# Reshaping a nanobody against BamE

The target is outer membrane protein assembly factor BamE from Ignavibacteria.

Target sequence: MKVFFIAVLFLSVSLSAQNKITKQEYDSQYDSLLKAKETLLSQKEELKKEINLLEDKKEELEQKLQDCLPSFFIKKYGREIGNRIAAGRVWTGMTEEMLLDSYGKPDKVNRNKEKWGTFAQYYYGKIIFFFRDGKLIEWEEKK

Starting nanobody, numbered sequentially rather than by an antibody scheme: DVQLVESGGGLVQPGGSLRLSCAASESSTILPMMAWYRQGPGEQRELVAVIESRGNPSYADSVKGRFTISRDNAKNMVYLLMSNLRPEDTAVYYCNRINFEPWGQGTQVTVSS

The predicted pose of the binder on its target:
Amino acid sequence: MKVFFIAVLFLSVSLSAQNKITKQEYDSQYDSLLKAKETLLSQKEELKKEINLLEDKKEELEQKLQDCLPSFFIKKYGREIGNRIAAGRVWTGMTEEMLLDSYGKPDKVNRNKEKWGTFAQYYYGKIIFFFRDGKLIEWEEKK
Amino acid sequence: DVQLVESGGGLVQPGGSLRLSCAASESSTILPMMAWYRQGPGEQRELVAVIESRGNPSYADSVKGRFTISRDNAKNMVYLLMSNLRPEDTAVYYCNRINFEPWGQGTQVTVSS
């Protein structure tokens, strides 16, 4: 029985060795993986460059938009309110349209419409704006 | 985040009174608008009262003149004083920042003879 188990162990080692790749196969697979790694690193660097270019273009377009928005908002709302909106300022009594014009598309809007009042919350990242009957009442910034 | 815990519910006879309390977890800022909601058996959740941070209240027609919402900003507490209670006021009452998830467990108010 012990001799039989030893023979089985030697056969198991031999079977495991049959699954062992040759040195030539190992070196070939290793070289292929190194080339694949080099290719992936090159693709990563190219994507990083593309991301940077897109970020630069985004910033340029945002600056052009910001340069034009004061004139647009002054025409729409007058000089004082238009300048506040263009500067991203918030104040009690600001309308929902003014907030949308200044801050753009919100992440979420919760709205409760009741006979006795309309209540809305506009979410912009860490800031929640609280509206009553279409006018800004309060806001909260999460830490 | 701020957590809200409702309390003060119970069993009361018609015409009776209860005061509900809403405790907010400690916060470095005064909470903005706060509200009381209620949900009766098989019904949708209903907004019954709102209070602004400065204390200005508003009420649904069904509770106006009977319910009083108030707040203590130093303690981060909001209250609902319910008077002249009716069987139709039976519900689970919730405190919330106006339809803001997650909701608390609520506090049960039962008005029955």

All structures and binding effects here are computed predictions, not experimental measurements.

## Design 1: I98→L

I98, in the nanobody's CDR3 loop, rests against the target's F119 and Q121. Against the starting design, our first reference, I98→L is predicted to make a better binder.

Leucine keeps the same partners, and the binder's framework residue Y37 gains a hydrogen bond to target N112. Moving the side chain's branch away from the backbone may let the surfaces settle together more comfortably. This design becomes the reference.

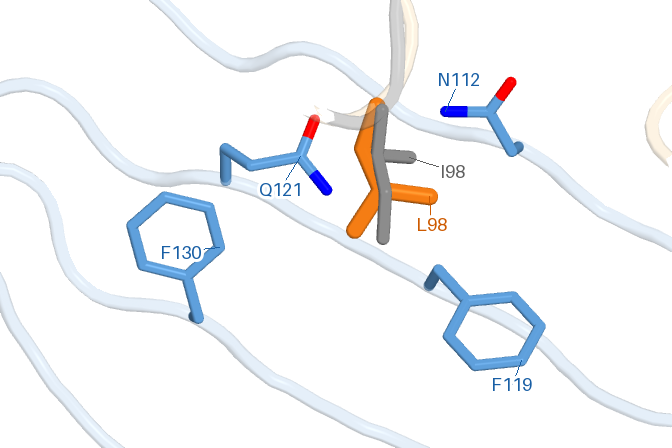
I98→L, with the old side chain in gray, the new one in orange, and target N112, F119, Q121 and F130 in blue. Only one of the repeated predictions is pictured each time, with dashes for its possible hydrogen bonds; the description keeps to bonds found in a majority of the models.

## Design 2: S53→Y + L98→K

S53 in CDR2 hydrogen-bonds to target E138, while L98 lies against target F119 and Q121. In the prediction, S53→Y + L98→K greatly weakens binding.

No reliable bound arrangement emerges. Tyrosine may be too large for serine's place, or lysine may bring a charge onto an aromatic surface, but their effects cannot be separated. The reference stays.

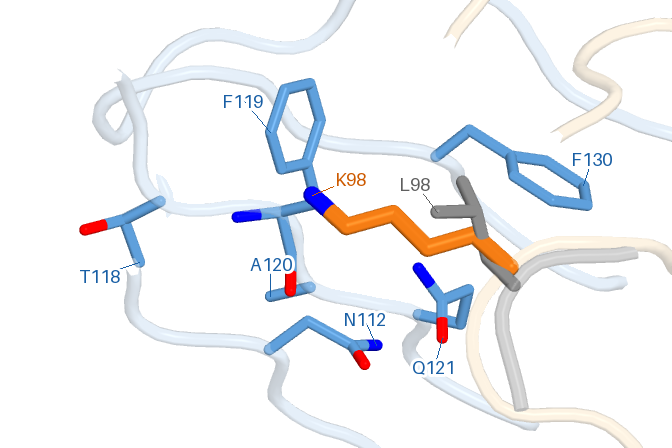
L98→K laid onto the earlier design's pose, near target F119, Q121 and F130.

## Design 3: V50→Q + S53→G

V50 in CDR2 touches the rings of target W116 and F119, and S53 bonds to target E138. If V50→Q + S53→G is introduced, binding is expected to weaken sharply.

The nanobody can no longer be placed with confidence. Glutamine puts a longer, polar group beside the rings, while glycine removes a hydroxyl and loosens the backbone. Either could be responsible, and neither is kept.

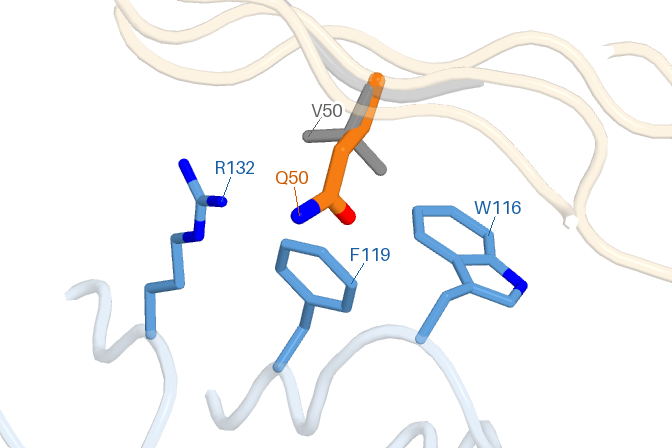
V50→Q laid onto the earlier design's pose, beside target W116, F119 and R132.

## Design 4: E52→R + S58→G

Both CDR2 residues engage target R132: E52 by a salt bridge, S58 by a hydrogen bond. They also touch target I137 and W116, respectively. If E52→R + S58→G is applied, predicted binding goes down steeply.

There is no dependable complex to inspect. Plausibly, the new arginine repels target R132 just as glycine gives up the hydrogen bond to it. The reference stands.

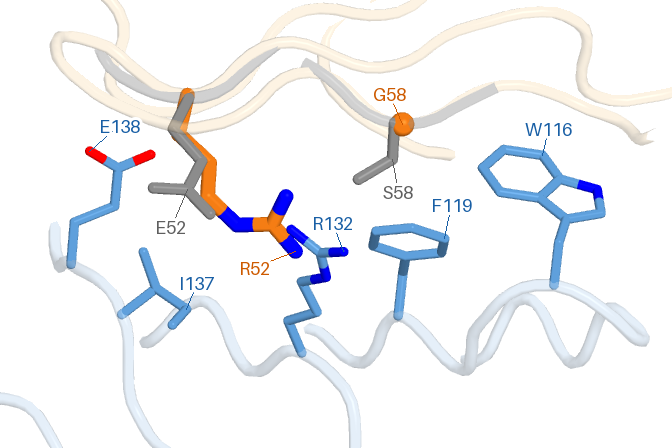
E52→R + S58→G laid onto the earlier design's pose, with target W116, R132 and I137.

## Design 5: V50→I

This change adds a single carbon to the valine that meets target W116 and F119. With V50→I built in, the target is predicted to find the nanobody a much looser partner.

Its position on the target becomes uncertain. Since isoleucine is also hydrophobic, the likely problem is space, which would fit the longer glutamine in design 3 too. Valine stays.

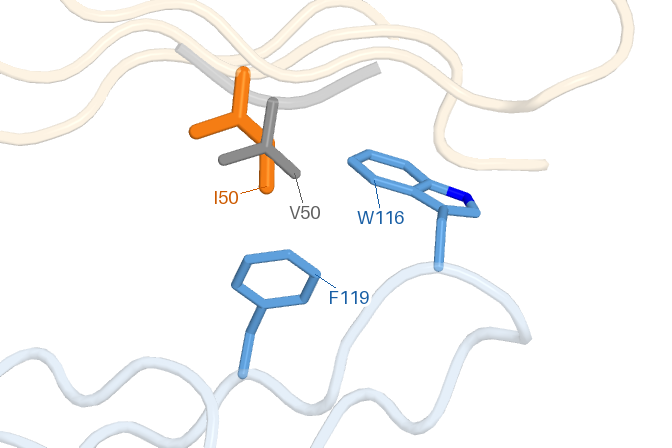
V50→I beside target W116 and F119.

## Design 6: S58→L + R97→S

S58 contacts target W116 and R132, and R97 in CDR3 forms a salt bridge with target E140. With S58→L + R97→S, affinity is expected to decrease sharply.

The prediction settles on no trustworthy arrangement. Serine cannot replace arginine's charge pairing, which makes position 97 a suspect, though this pair does not isolate it. The reference is unchanged.

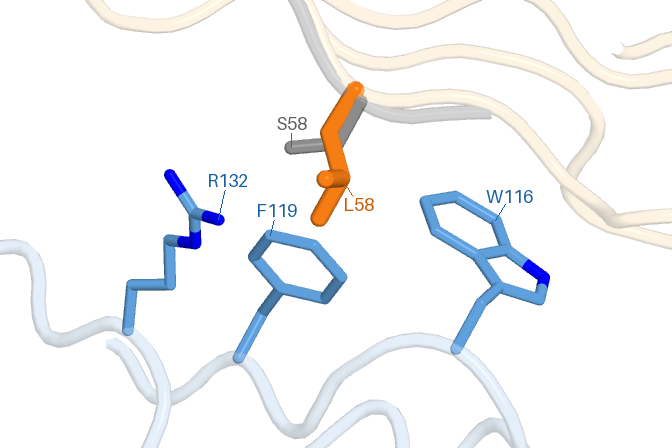
S58→L near target W116, F119 and R132.

## Design 7: E52→L + S58→E

E52 and S58 both make polar contacts with target R132, and here the negative charge moves from one position to the other. Against the reference, E52→L + S58→E is predicted to leave a far poorer binder.

No convincing complex forms in the model. A glutamate at 58 apparently cannot stand in for the one at 52, and it may itself sit badly beside target W116. Both changes are dropped.

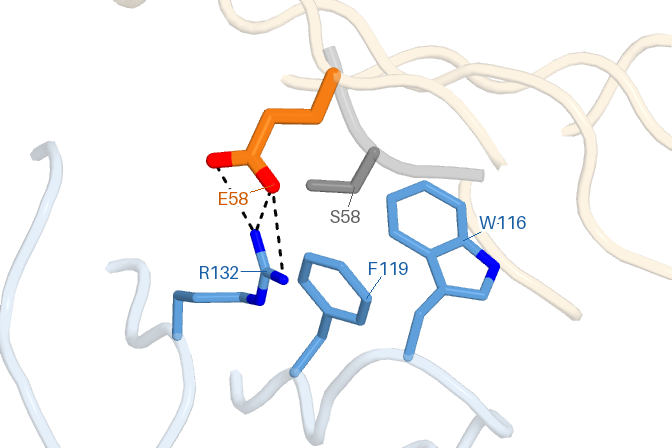
S58→E near target W116, F119 and R132.

## Design 8: E52→M

E52, which pairs with target R132 and leans on target I137, now changes alone. E52→M greatly weakens modelled binding.

The binding geometry is again unresolved. Methionine offers similar reach without the charge, suggesting that the acidic group is what matters. That reading also fits the arginine and leucine variants. Glutamate stays.

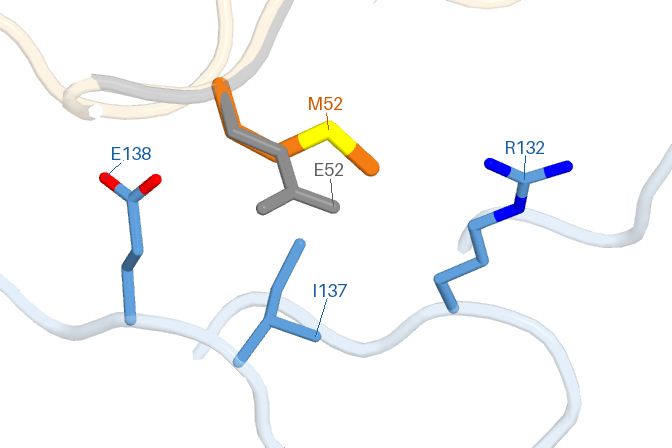
E52→M with target R132, I137 and E138.

## Design 9: P32→V + R97→F

P32 in CDR1 sits against target F130, E138 and E140, and R97 pairs with that same E140. If P32→V + R97→F is introduced, binding is predicted to weaken severely.

No new contacts can be read with confidence. As in design 6, the positive charge at 97 is gone, although a branched valine at 32 could also hurt. Neither change carries forward.

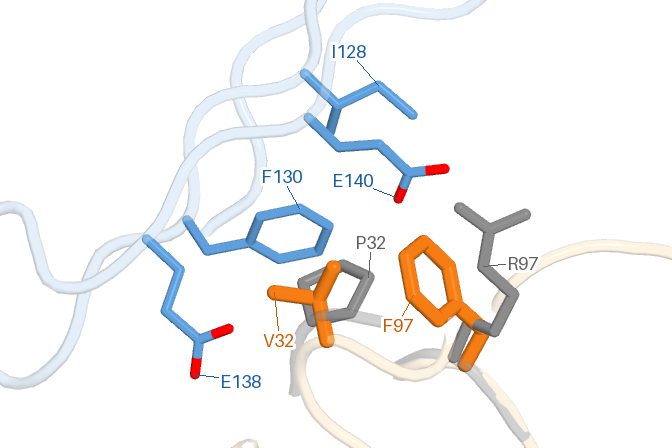
P32→V + R97→F with target I128, F130, E138 and E140.

## Design 10: M33→L

M33 in CDR1 nestles against target F130 and I137 and makes a backbone hydrogen bond to target E138. If M33→L is applied, computed binding goes down.

Leucine keeps the hydrophobic contacts, but the backbone bond disappears, as does the bond from binder Y37 to target N112. A branched side chain may seat the nanobody differently than flexible methionine does. The reference keeps M33.

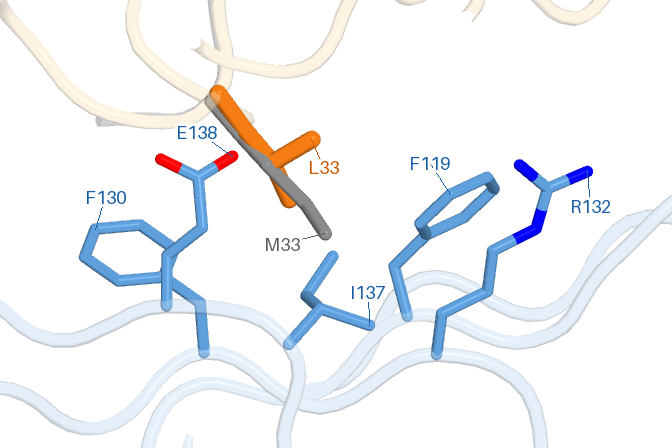
M33→L among target F130, I137 and E138.

## Design 11: P32→A + P57→A

P32 touches target F130, E138 and E140, whereas P57 in CDR2 only grazes target R132. With P32→A + P57→A built in, the target is expected to find the nanobody a tighter partner.

A32 keeps proline's neighbours and adds a backbone hydrogen bond to target E140. A57 makes no lasting contact. Alanine has the backbone NH that proline lacks, which could explain the new bond, though freeing CDR2 may also help. This design becomes the reference, with L98 retained.

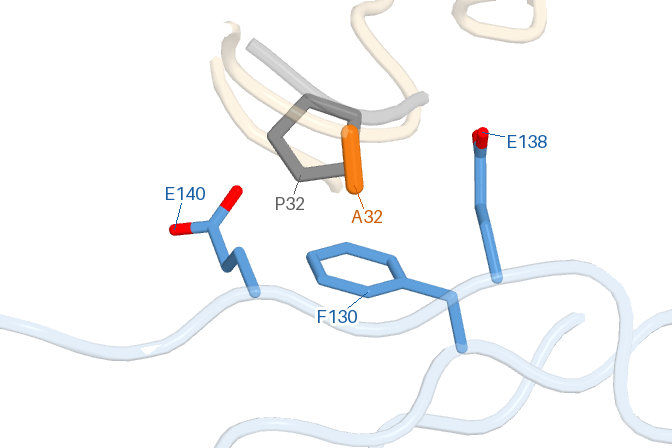
P32→A against target F130, E138 and E140.

## Design 12: S58→L + F100→E

S58 touches target W116 and bonds to target R132, while F100 in CDR3 lies on target Y123 and I128. With S58→L + F100→E, affinity is predicted to increase.

L58 gives up the hydrogen bond but rests against both W116 and R132 of the target. E100 keeps only target Y123. Elsewhere, binder E52 regains its salt bridge to target R132, absent in design 11, and binder R97 and L98 gain backbone hydrogen bonds to target Q121.

The benefit may come from both loops settling into place, and neither change can take sole credit. Because L58 is tolerated here, R97→S looks the likelier cause of design 6's decline. Both changes enter the new reference.

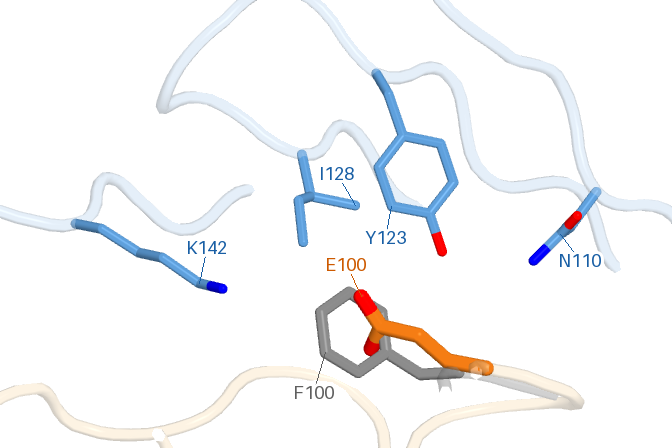
F100→E near target N110, Y123, I128 and K142.

## Design 13: R97→D

R97 pairs with target E140 and bonds through its backbone to target Q121, but it also lies near the target's positive K142. Against the reference, R97→D is predicted to make a far poorer binder.

D97 has no stable contact with the target. Binder L98 loses its hold on target F119 and F130 and its backbone bond to Q121, although binder N99 gains a hydrogen bond to target Y123. Pairing with E140 seems to matter more than avoiding K142, consistent with the serine and phenylalanine variants. Arginine stays.

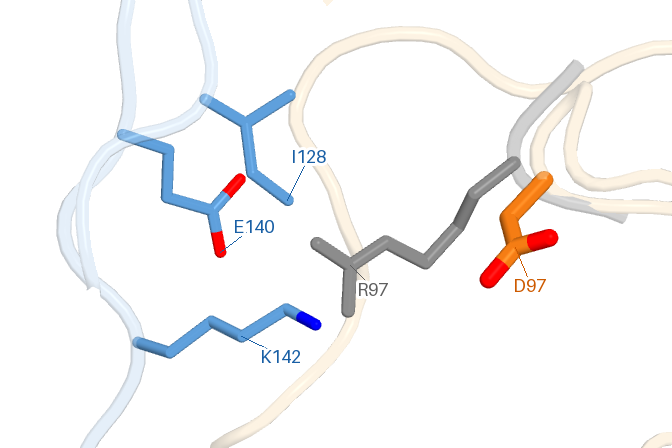
R97→D with target I128, E140 and K142.

## Design 14: S28→Q + A32→Y

In CDR1, S28 just brushes target K143, while A32 touches target F130, E138 and E140, with a backbone bond to the last. S28→Q + A32→Y weakens predicted binding.

Q28 only skims target E140 and E141. Y32 meets target F130, W139 and E140 but loses the E138 contact and the backbone bond. Binder L98 also parts from target F130, while binder E100 gains a hydrogen bond to target Y123. Tyrosine's bulk may push the backbone away, though the glutamine could contribute. The reference holds.

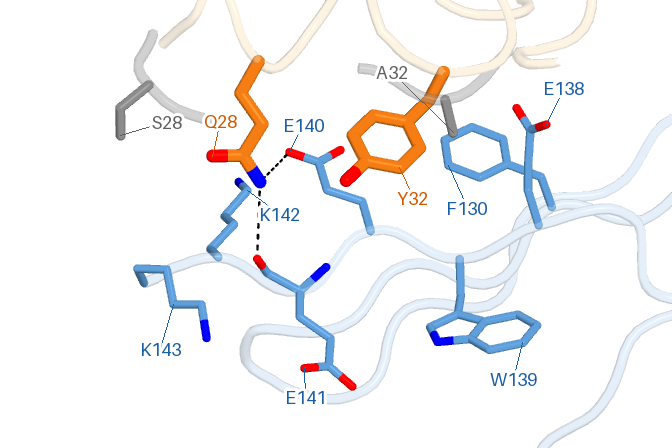
S28→Q + A32→Y near target F130, E138, W139, E140, E141 and K143.

## Design 15: L58→V

L58 lies against target W116 and R132. If L58→V is introduced, binding is expected to stay about the same.

Valine keeps target W116 and trades R132 for F119. Binder L98 gains backbone hydrogen bonds to target N110 and N112, and binder E100 bonds to target Y123. The contacts do not explain why these additions bring no gain, but either aliphatic residue seems to suit this position. The reference keeps leucine.

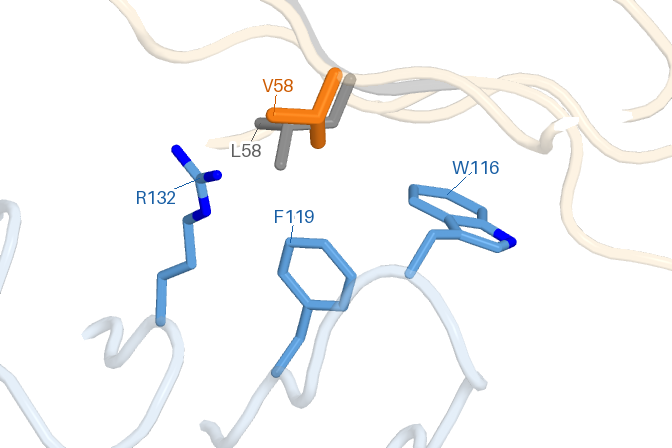
L58→V beside target W116, F119 and R132.

## The final design

Design 12 is the best overall, carrying P32→A + P57→A + S58→L + I98→L + F100→E. It is predicted to bind far better than the start, with moderate confidence in the modelled interface.

Final sequence: DVQLVESGGGLVQPGGSLRLSCAASESSTILAMMAWYRQGPGEQRELVAVIESRGNALYADSVKGRFTISRDNAKNMVYLLMSNLRPEDTAVYYCNRLNEEPWGQGTQVTVSS

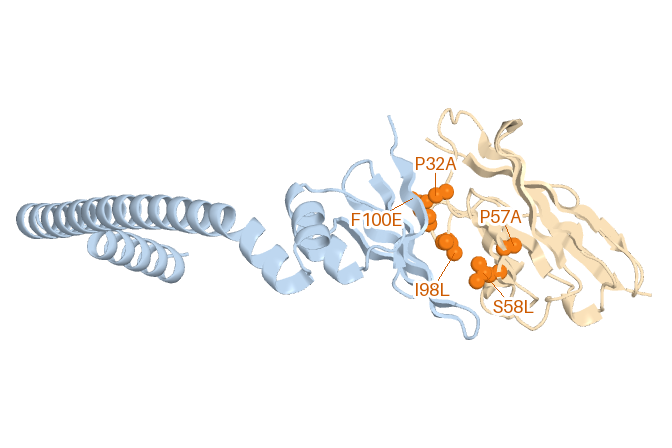
The final complex, with the target in pale blue, the binder in pale orange and the side chains that differ from the start as orange spheres.

## What BamE wants from a binder

The predictions favor matched charges: glutamate at binder position 52 for target R132, and arginine at 97 for target E140. Every design that neutralizes or reverses either charge fares far worse.

They also favor closely fitted hydrophobic side chains. Binder V50 suits target W116 and F119, binder M33 suits target F130 and I137, and binder L98 suits the surface around target F119 and Q121. Position 58 accepts leucine or valine against target W116. The binder's framework residues Y37, L47 and A60 also contact the target, but their preferences are untested.

Finally, the favored designs keep backbone hydrogen bonds to the target's strands at E138, E140 and Q121, with a small alanine at binder position 32 and serine at 53. Bulk at those two positions looks risky, though it appears only in paired changes. Avoid assuming that a conservative swap is safe: both V50→I and M33→L cost predicted binding.